Mutating a minibinder against a MurNAc-LAA domain-containing protein

The target is a MurNAc-LAA domain-containing protein from Bacillaceae.

Target sequence: MSKEIVVVIDFGHGLPDPGAVKYGQEYQYAASIGREIAKRLPDNVKVIFTRTSDKALNEDKGQDLAARCAISNKSGATIFVSIHLNAGGGTGYETLVYSPNEEANIVHEEIKKVLDQYGITDRKIKVRKDLAVLKGTNATALLLEMGFIDNKKDMELLNNQTYFNALCQATADGIAKAVGVASKTTKAAATIPGKYRVFTGVFDSKESAEEAAALIKEKVGLNPFIRKEE

Starting binder sequence: MTLEEKRILYKGASAFYHAVRDVDLDKLTVEEVVEAMLAFVENGGKPSFGKNVPLALTEKQREIFKRIVKGFSEEEREKLVEWLKNYR

Co-folded model of the target and the binder:
């Protein structure tokens, strides 16, 4: 009746292979993104990582890719998700699949919400028959190109904590939806620690800013201050 | 190879993969692919075919890359080309 839901998360590359390098090293970002996605998956999903350190599973590339596939296949994974960064002078996000599938559509559409919010190029879902981790895994397999490591704006976004969190949350929400389990989205957002400020829009006059401040004080009981925008 | 030399090799090869990932490498000989990779690295990420890709190697590191790959046996060159075909 009820089947254990297993998600395999694969961090692309690993030492001595760093992957692509420019404004960062791909293997490090793949691990950071993959671990953050895992944290955001529902508690009733079993998460398995292929590599668990900065090192690849084998220095021989073919054996490394085969080992990643073997981990997923032995686990009986419901979905296999490989995390990568792109390079080659482009920008934006793409999902790679061995063949079209609804799970990829679901994951891509959740990520697209973040792409649209931040004005990031949606490079769409693409079919690749020649990628070992897509070809060799029995599960539905996705390879996610999370941005271009050689694009300064893409990497500035990935280094921005707000965007990084949004991207990882959207990815986790997409995976949860694709495998038919409930998301953690609402409560995770509400519990982010720290101190926060609310910023209003900018006012064209001191008088209109003073009116807004007075309203906030009257209706909410706060004591806003006014500073001229430079 | 030392760890530093492996890092140099894989940085250059990874950049070259992206430069030629839309090229059908099966239509080229191992020697043609390796020579294209050497030219790509020598020219700072500007390949004879494919697209330009930023290369995170200093000029000194490019010389190290060239020395390593030129010193490869035929078997090692074949493994490097197989590596490119199995990048993911």
């Amino acid at each position: 009746m009820s089947k254990e839901i297993v998600v395999v998360i694969d961090f692309g590359h690993g030492l001595p292979d760093p992957g692509a390098v420019k404004y960062g090293q791909e293997y490090q970002y793949a691990a950071s993104i993959g671990r953050e996605i895992a944290k955001r998956l529902p508690d009733n999903v079993k998460v398995i990582f292929t590599r668990t350190s900065d090192k690849a599973l084998n220095e021989d590339k073919g054996q490394d890719l085969a080992a990643r596939c073997a981990i997923s296949n032995k686990s009986g994974a419901t979905i296999f998700v490989s995390i990568h960064l792109n390079a080659g002078g482009g920008t934006g996000y793409e999902t790679l699949v061995y063949s079209p599938n609804e799970e990829a559509n679901i994951v891509h559409e959740e990520i697209k919400k973040v792409l649209d919010q931040y004005g990031i190029t949606d490079r769409k879902i693409k079919v690749r028959k020649d990628l070992a981790v897509l070809k060799g895994t029995n599960a539905t397999a996705l390879l996610l190109e999370m941005g271009f490591i050689d694009n300064k704006k893409d990497m500035e976004l990935l280094n921005n904590q707000t965007y990084f969190n949004a991207l990882c949350q959207a990815t986790a929400d997409g995976i949860a939806k694709a495998v038919g389990v409930a998301s953690k989205t609402t409560k995770a957002a509400a519990t982010i620690p720290g101190k926060y400020r609310v910023f209003t829009g900018v006012f064209d006059s001191k008088e209109s800013a003073e009116e807004a401040a007075a309203l906030i004080k009257e209706k909410v009981g706060l004591n806003p201050f006014i500073r001229k925008e430079e | 190879m030392t760890l530093e030399e492996k890092r140099i090799l894989y940085k250059g090869a990874s950049a070259f993969y992206h430069a030629v990932r839309d090229v059908d490498l099966d239509k080229l000989t191992v020697e043609e692919v390796v020579e294209a990779m050497l030219a790509f690295v020598e020219n700072g990420g500007k390949p004879s075919f494919g697209k330009n890709v930023p290369l995170a190697l200093t000029e000194k590191q490019r010389e190290i890359f060239k020395r390593i790959v030129k010193g490869f046996s035929e078997e090692e060159r074949e493994k490097l080309v197989e590596w490119l075909k199995n990048y993911r």

All structures and binding effects described here are predicted by computation, and none is measured in a laboratory.

1. Mutating binder tyrosine 10 to isoleucine, in the first helix, is strongly disfavored by the calculation. Tyr10 rests against target Pro16 and Asp17, whereas the mutant has no reliably placed complex. A short, branched side chain probably cannot replace the broad ring on this loop. The starting binder remains the best design so far.

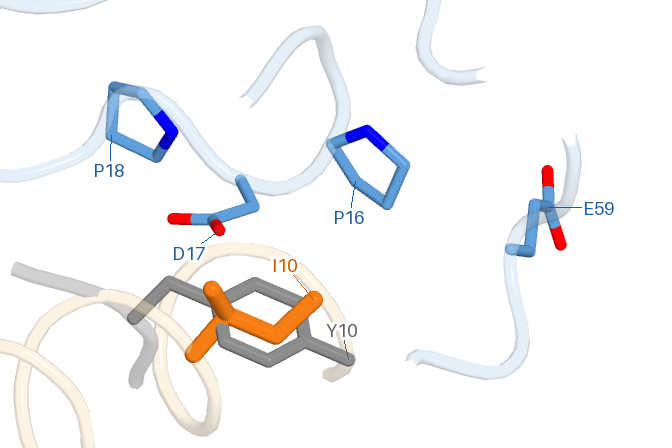
Tyrosine 10 (gray, old) to isoleucine (orange, new), with target Pro16, Asp17, Pro18 and Glu59 in blue. Throughout, dashed lines are the polar contacts of just the one model drawn; only those that persist from model to model count as bonds in the text.

2. Changing lysine 11 to phenylalanine and serine 14 to isoleucine is predicted to destabilize the complex severely. Lys11 touches target Val21, and Ser14 hydrogen-bonds to the backbone of target Gly19 and Ala20. Isoleucine lacks the hydroxyl for those bonds, but the mutant's placement is uncertain and neither mutation can be blamed alone.

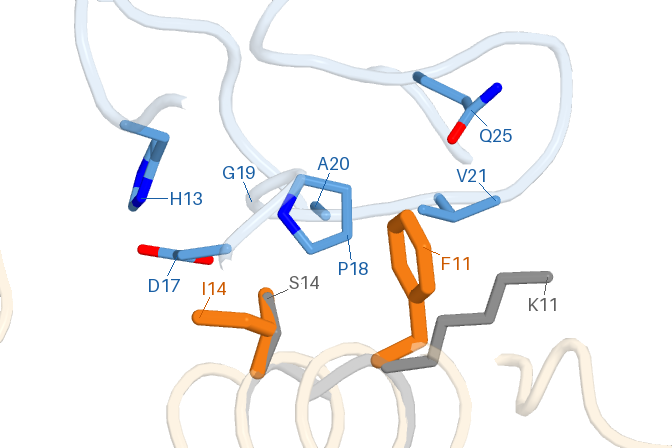
Lysine 11 to phenylalanine and serine 14 to isoleucine, overlaid on the earlier pose near target Gly19, Ala20 and Val21.

3. For tyrosine 17 to isoleucine, the predicted effect is negative. Tyr17 only grazes target Arg128 and Leu131, and Ile17 makes no lasting contact. The binder even gains interactions elsewhere, with target Asp60 and Lys61, so the contacts do not readily explain the loss.

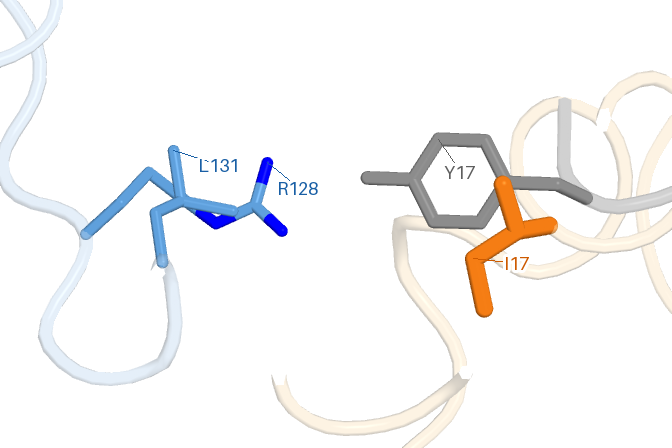
Tyrosine 17 to isoleucine, beside target Arg128 and Leu131.

4. Mutating the binder's C-terminal arginine 88 to tyrosine is predicted to boost binding. Both residues lie against target His84, Leu131 and Leu143. Tyrosine trades the salt bridge to target Glu145 for a hydrogen bond and packing, and extends backbone hydrogen bonding from Ala132 to Val133. Its ring may suit this partly hydrophobic pocket. The mutation is kept.

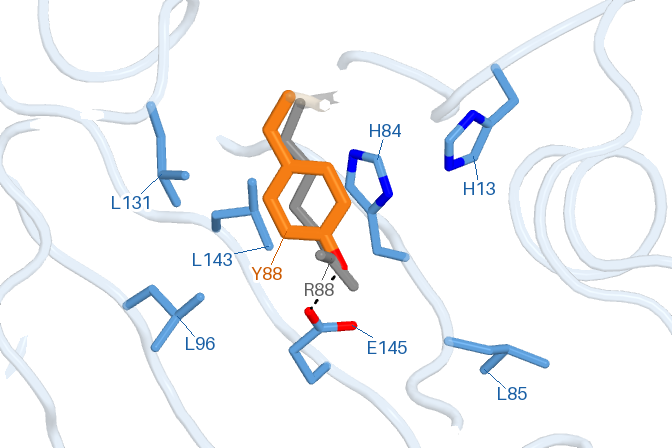
Arginine 88 to tyrosine, among target His84, Leu131, Leu143 and Glu145.

5. Lysine 11 to tyrosine has a strongly negative predicted effect. Lysine touches target Pro18 and Val21; tyrosine touches Ala20 and Val21 and hydrogen-bonds to the latter's backbone. However, binder Ser14, Pro54 and Ala56 lose contacts with target Ala20, Lys22 and Val21, respectively, suggesting that the ring displaces its neighbors.

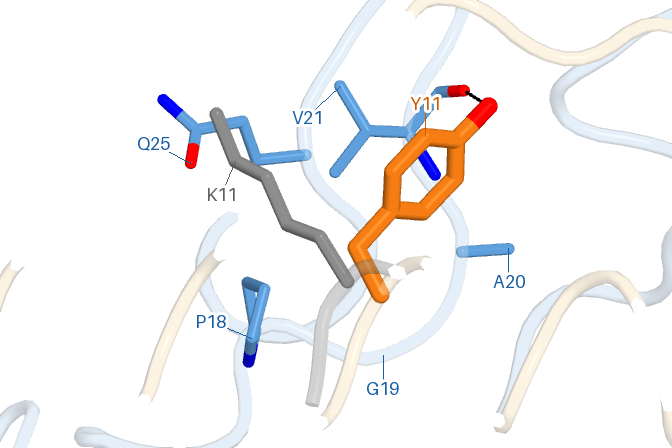
Lysine 11 to tyrosine, near target Pro18, Ala20 and Val21.

6. Together, arginine 21 to threonine and alanine 56 to valine, both in loops, are predicted to diminish binding. Arg21, although near the like-charged target Arg128, hydrogen-bonds to target Asn86 and forms a salt bridge with Glu94. Threonine loses both bonds, while residue 56 shifts from target Val21 to Lys22. Either change could be responsible.

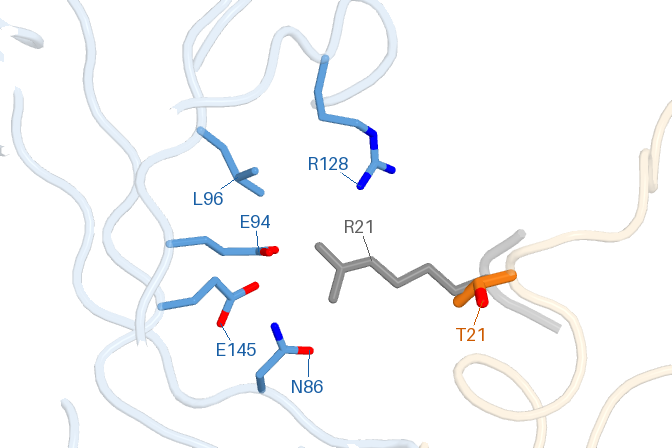
Arginine 21 to threonine, near target Asn86, Glu94 and Arg128.

7. The pair lysine 11 to glutamine and tyrosine 88 to lysine is favored by the calculation. Gln11 keeps contact with target Val21 but not Pro18. Lys88 restores the salt bridge to target Glu145, giving up some packing and the backbone bond to Val133. Charge pairing may help, though the mutations' contributions cannot be separated. Both are carried forward.

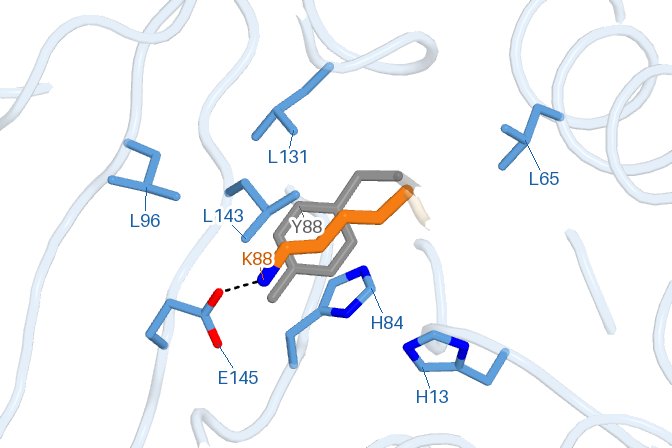
Tyrosine 88 to lysine, among target His84, Leu131 and Glu145.

8. Changing tyrosine 17 to glutamate is predicted to diminish binding sharply. Tyr17 only brushes target Arg128, with which glutamate could in principle pair, yet no dependable binding arrangement emerges. As isoleucine is also disfavored, the ring may matter in a way its sparse contacts do not reveal.

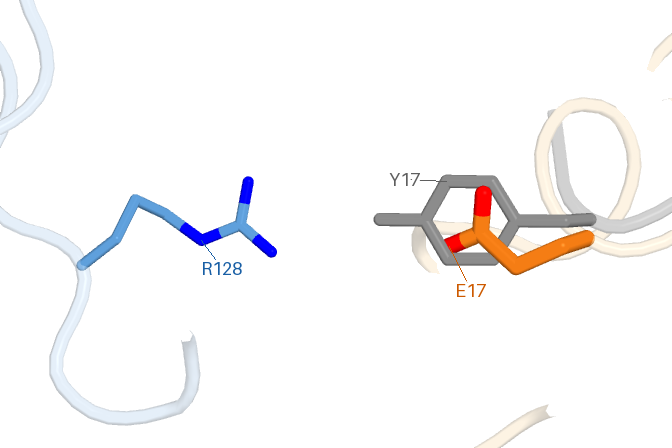
Tyrosine 17 to glutamate, beside target Arg128.

9. The calculation strongly disfavors serine 14 to leucine. Hydrogen bonds to the backbone of target Gly19 and Ala20 give way to packing against those residues and His13. Despite some gains elsewhere, binder Leu3 leaves target Pro16, and binder Tyr87 loses its backbone bond to target Lys61. Hydrophobic bulk seems a poor substitute for a small hydroxyl facing exposed backbone.

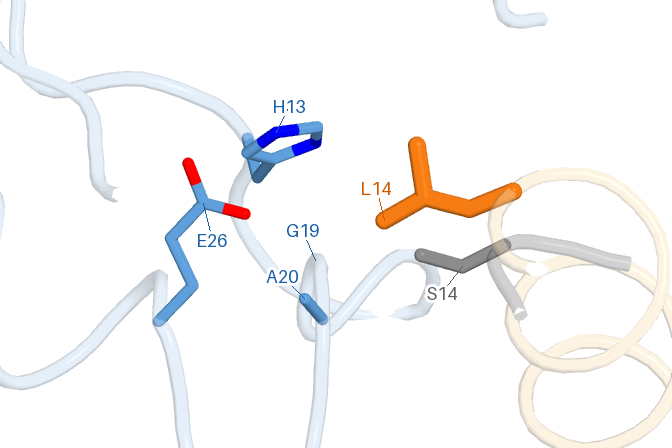
Serine 14 to leucine, near target His13, Gly19 and Ala20.

10. Combining glutamine 11 to isoleucine with tyrosine 87 to asparagine has a large negative predicted effect. Beforehand, Gln11 meets target Val21, while Tyr87 leans on target His13 and bonds through its backbone to Lys61. The mutant cannot be positioned with confidence, leaving each mutation's share of the loss unknown.

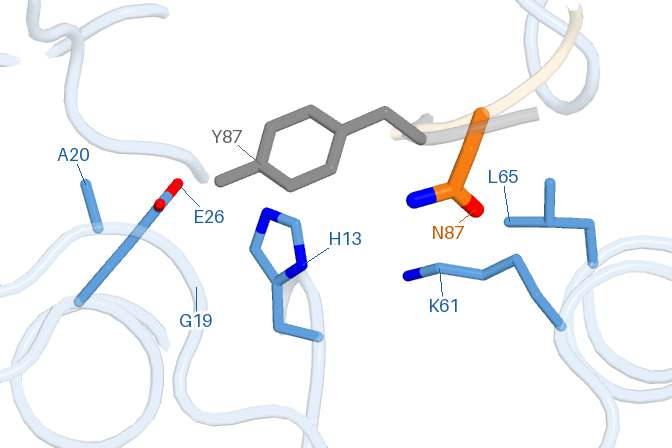
Tyrosine 87 to asparagine, overlaid on the earlier pose near target His13 and Lys61.

11. Tryptophan 83 to tyrosine, in the fourth helix, leaves predicted binding essentially unchanged. Either ring lies against target Asp17 and Lys61. Tyrosine adds a hydrogen bond to Asp17, perhaps offsetting its smaller surface. The best design so far retains tryptophan.

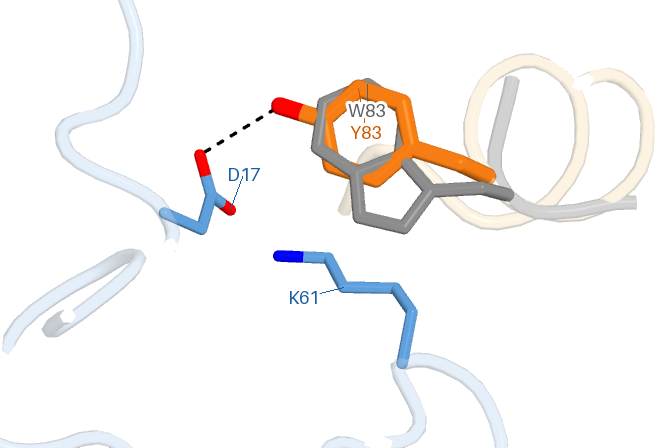
Tryptophan 83 to tyrosine, beside target Asp17 and Lys61.

12. Mutating arginine 7 to valine, in the first helix, is predicted to stabilize the complex. Arginine touches target Leu15 and hydrogen-bonds to Gln25, whereas valine settles against Pro16 and Pro18. A compact hydrophobic group plausibly fits these proline rings well and has less flexibility to lose on binding. Val7 joins the best design so far.

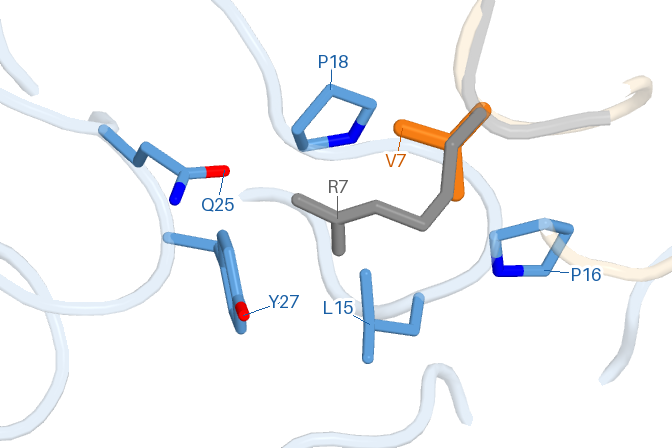
Arginine 7 to valine, near target Leu15, Pro16, Pro18 and Gln25.

13. Glutamine 11 to leucine with lysine 88 to arginine is disfavored by the calculation. Leu11 reaches target Pro18 as well as Val21. Arg88 keeps lysine's contacts and adds a salt bridge to target Glu26 and hydrogen bonds to His84, Leu85 and Val133. These richer contacts do not explain the decline, and neither mutation is isolated.

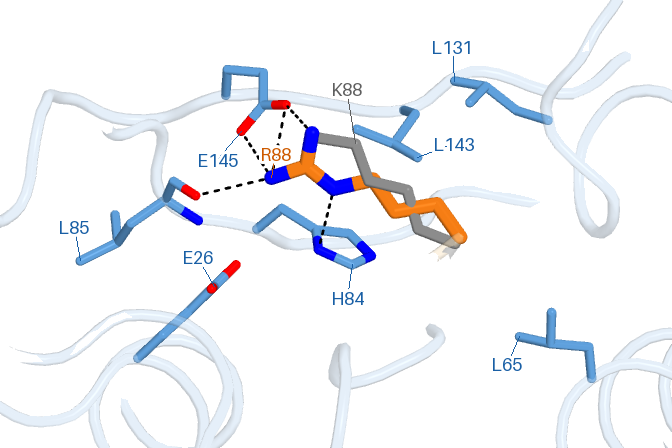
Lysine 88 to arginine, among target Glu26, His84, Leu85 and Glu145.

14. Changing lysine 6 to isoleucine and tyrosine 87 to phenylalanine is predicted to destabilize the complex greatly. Lys6 touches target Pro16 and forms a salt bridge with Glu59, which isoleucine cannot make. Phenylalanine preserves the ring that meets target His13 but lacks the hydroxyl. The mutant's placement is unreliable, and either loss may matter.

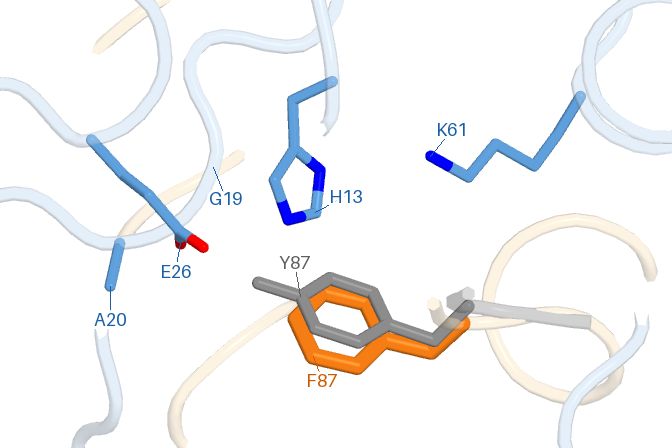
Tyrosine 87 to phenylalanine, near target His13, Glu26 and Lys61.

15. For leucine 3 to phenylalanine, early in the first helix, the predicted effect is negative. Leucine touches target Pro16; phenylalanine also reaches Leu15, and contacts with target Pro18 and Ala87 appear elsewhere. These gains leave the result unexplained.

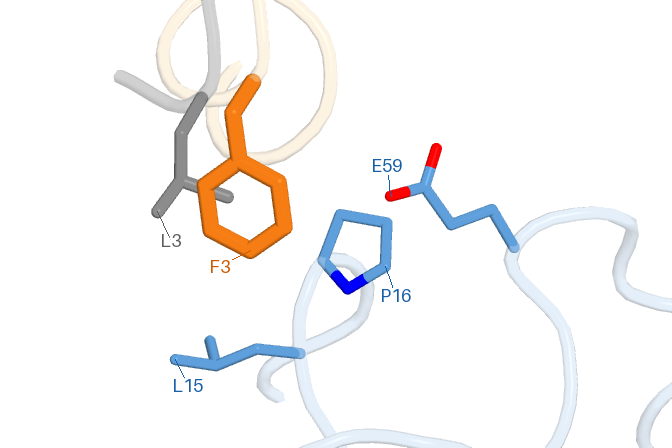
Leucine 3 to phenylalanine, beside target Leu15 and Pro16.

16. Alanine 56 to serine is about neutral in the calculation. Both small residues touch target Val21, and serine adds a hydrogen bond to its backbone. That bond may merely repay the cost of stripping water from the hydroxyl. Alanine stays.

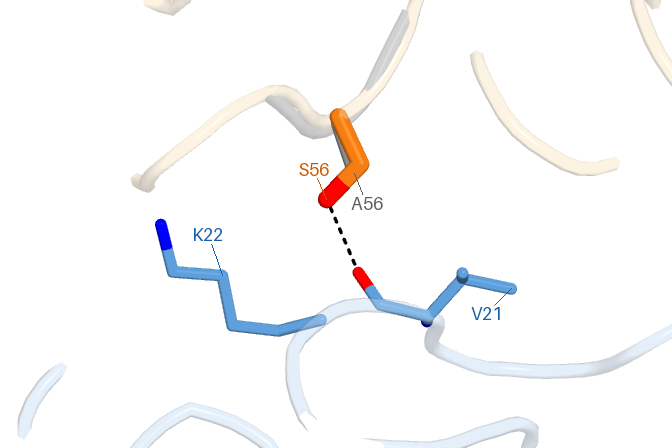
Alanine 56 to serine, beside target Val21 and Lys22.

17. Serine 14 to asparagine, together with lysine 85 to histidine, is predicted to diminish binding. Asn14 bonds to target Asp17 and the Gly19 backbone but loses Ala20, and binder Trp83 leaves Asp17. Residue 85 only skims target Asp130 either way. Position 14 seems the likelier cause, though this trial cannot establish it.

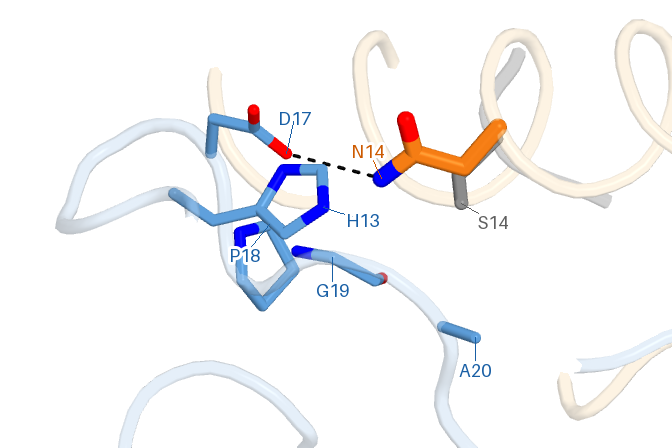
Serine 14 to asparagine, near target Asp17, Gly19 and Ala20.

18. Pairing tyrosine 10 to alanine with asparagine 86 to glutamate is heavily disfavored by the calculation. Ala10 retains target Asp17 but loses Pro16, and binder Lys51 leaves target Gly88. Residue 86 stays in marginal contact around target Lys61 and Leu65. Losing the ring is a plausible cause, consistent with trial 1, but glutamate may contribute.

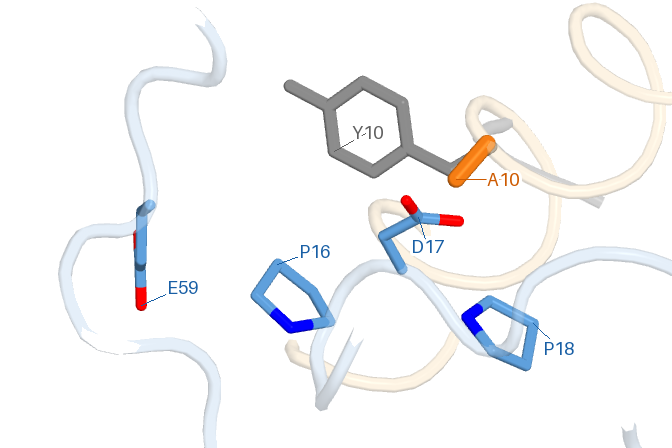
Tyrosine 10 to alanine, beside target Pro16 and Asp17.

The best design overall comes from trial 12 and carries arginine 7 to valine, lysine 11 to glutamine and arginine 88 to lysine. The calculation strongly favors it over the starting binder and models its interface with confidence.

Final binder sequence: MTLEEKVILYQGASAFYHAVRDVDLDKLTVEEVVEAMLAFVENGGKPSFGKNVPLALTEKQREIFKRIVKGFSEEEREKLVEWLKNYK

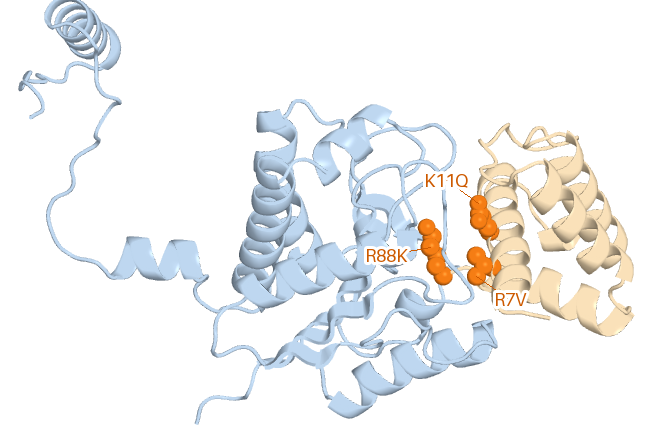
The final complex, with the target pale blue, the binder pale orange and the mutated side chains Val7, Gln11 and Lys88 as orange spheres.

The predictions favor a first helix fitted closely to the target loop from Pro16 to Val21. On the binder, this means leucine at 3 and compact valine at 7 against proline, tyrosine at 10, glutamine at 11, and a small serine at 14 bonding to backbone. Binder Lys6 pairs with target Glu59 and binder Arg21 bonds to target Asn86, although neither is tested alone.

At the binder's other end, the favored design has tryptophan at 83, where tyrosine does about as well, and tyrosine at 87. Lys88 lays its hydrocarbon chain against target His84, Leu131 and Leu143 and pairs its charge with Glu145; tyrosine also suits this pocket.

The predictions argue against removing the rings at binder positions 10 and 17, enlarging Ser14, or putting aromatic bulk at 3 or 11. Extra contacts alone are a poor guide to predicted binding, especially when they cost a neighboring residue its own.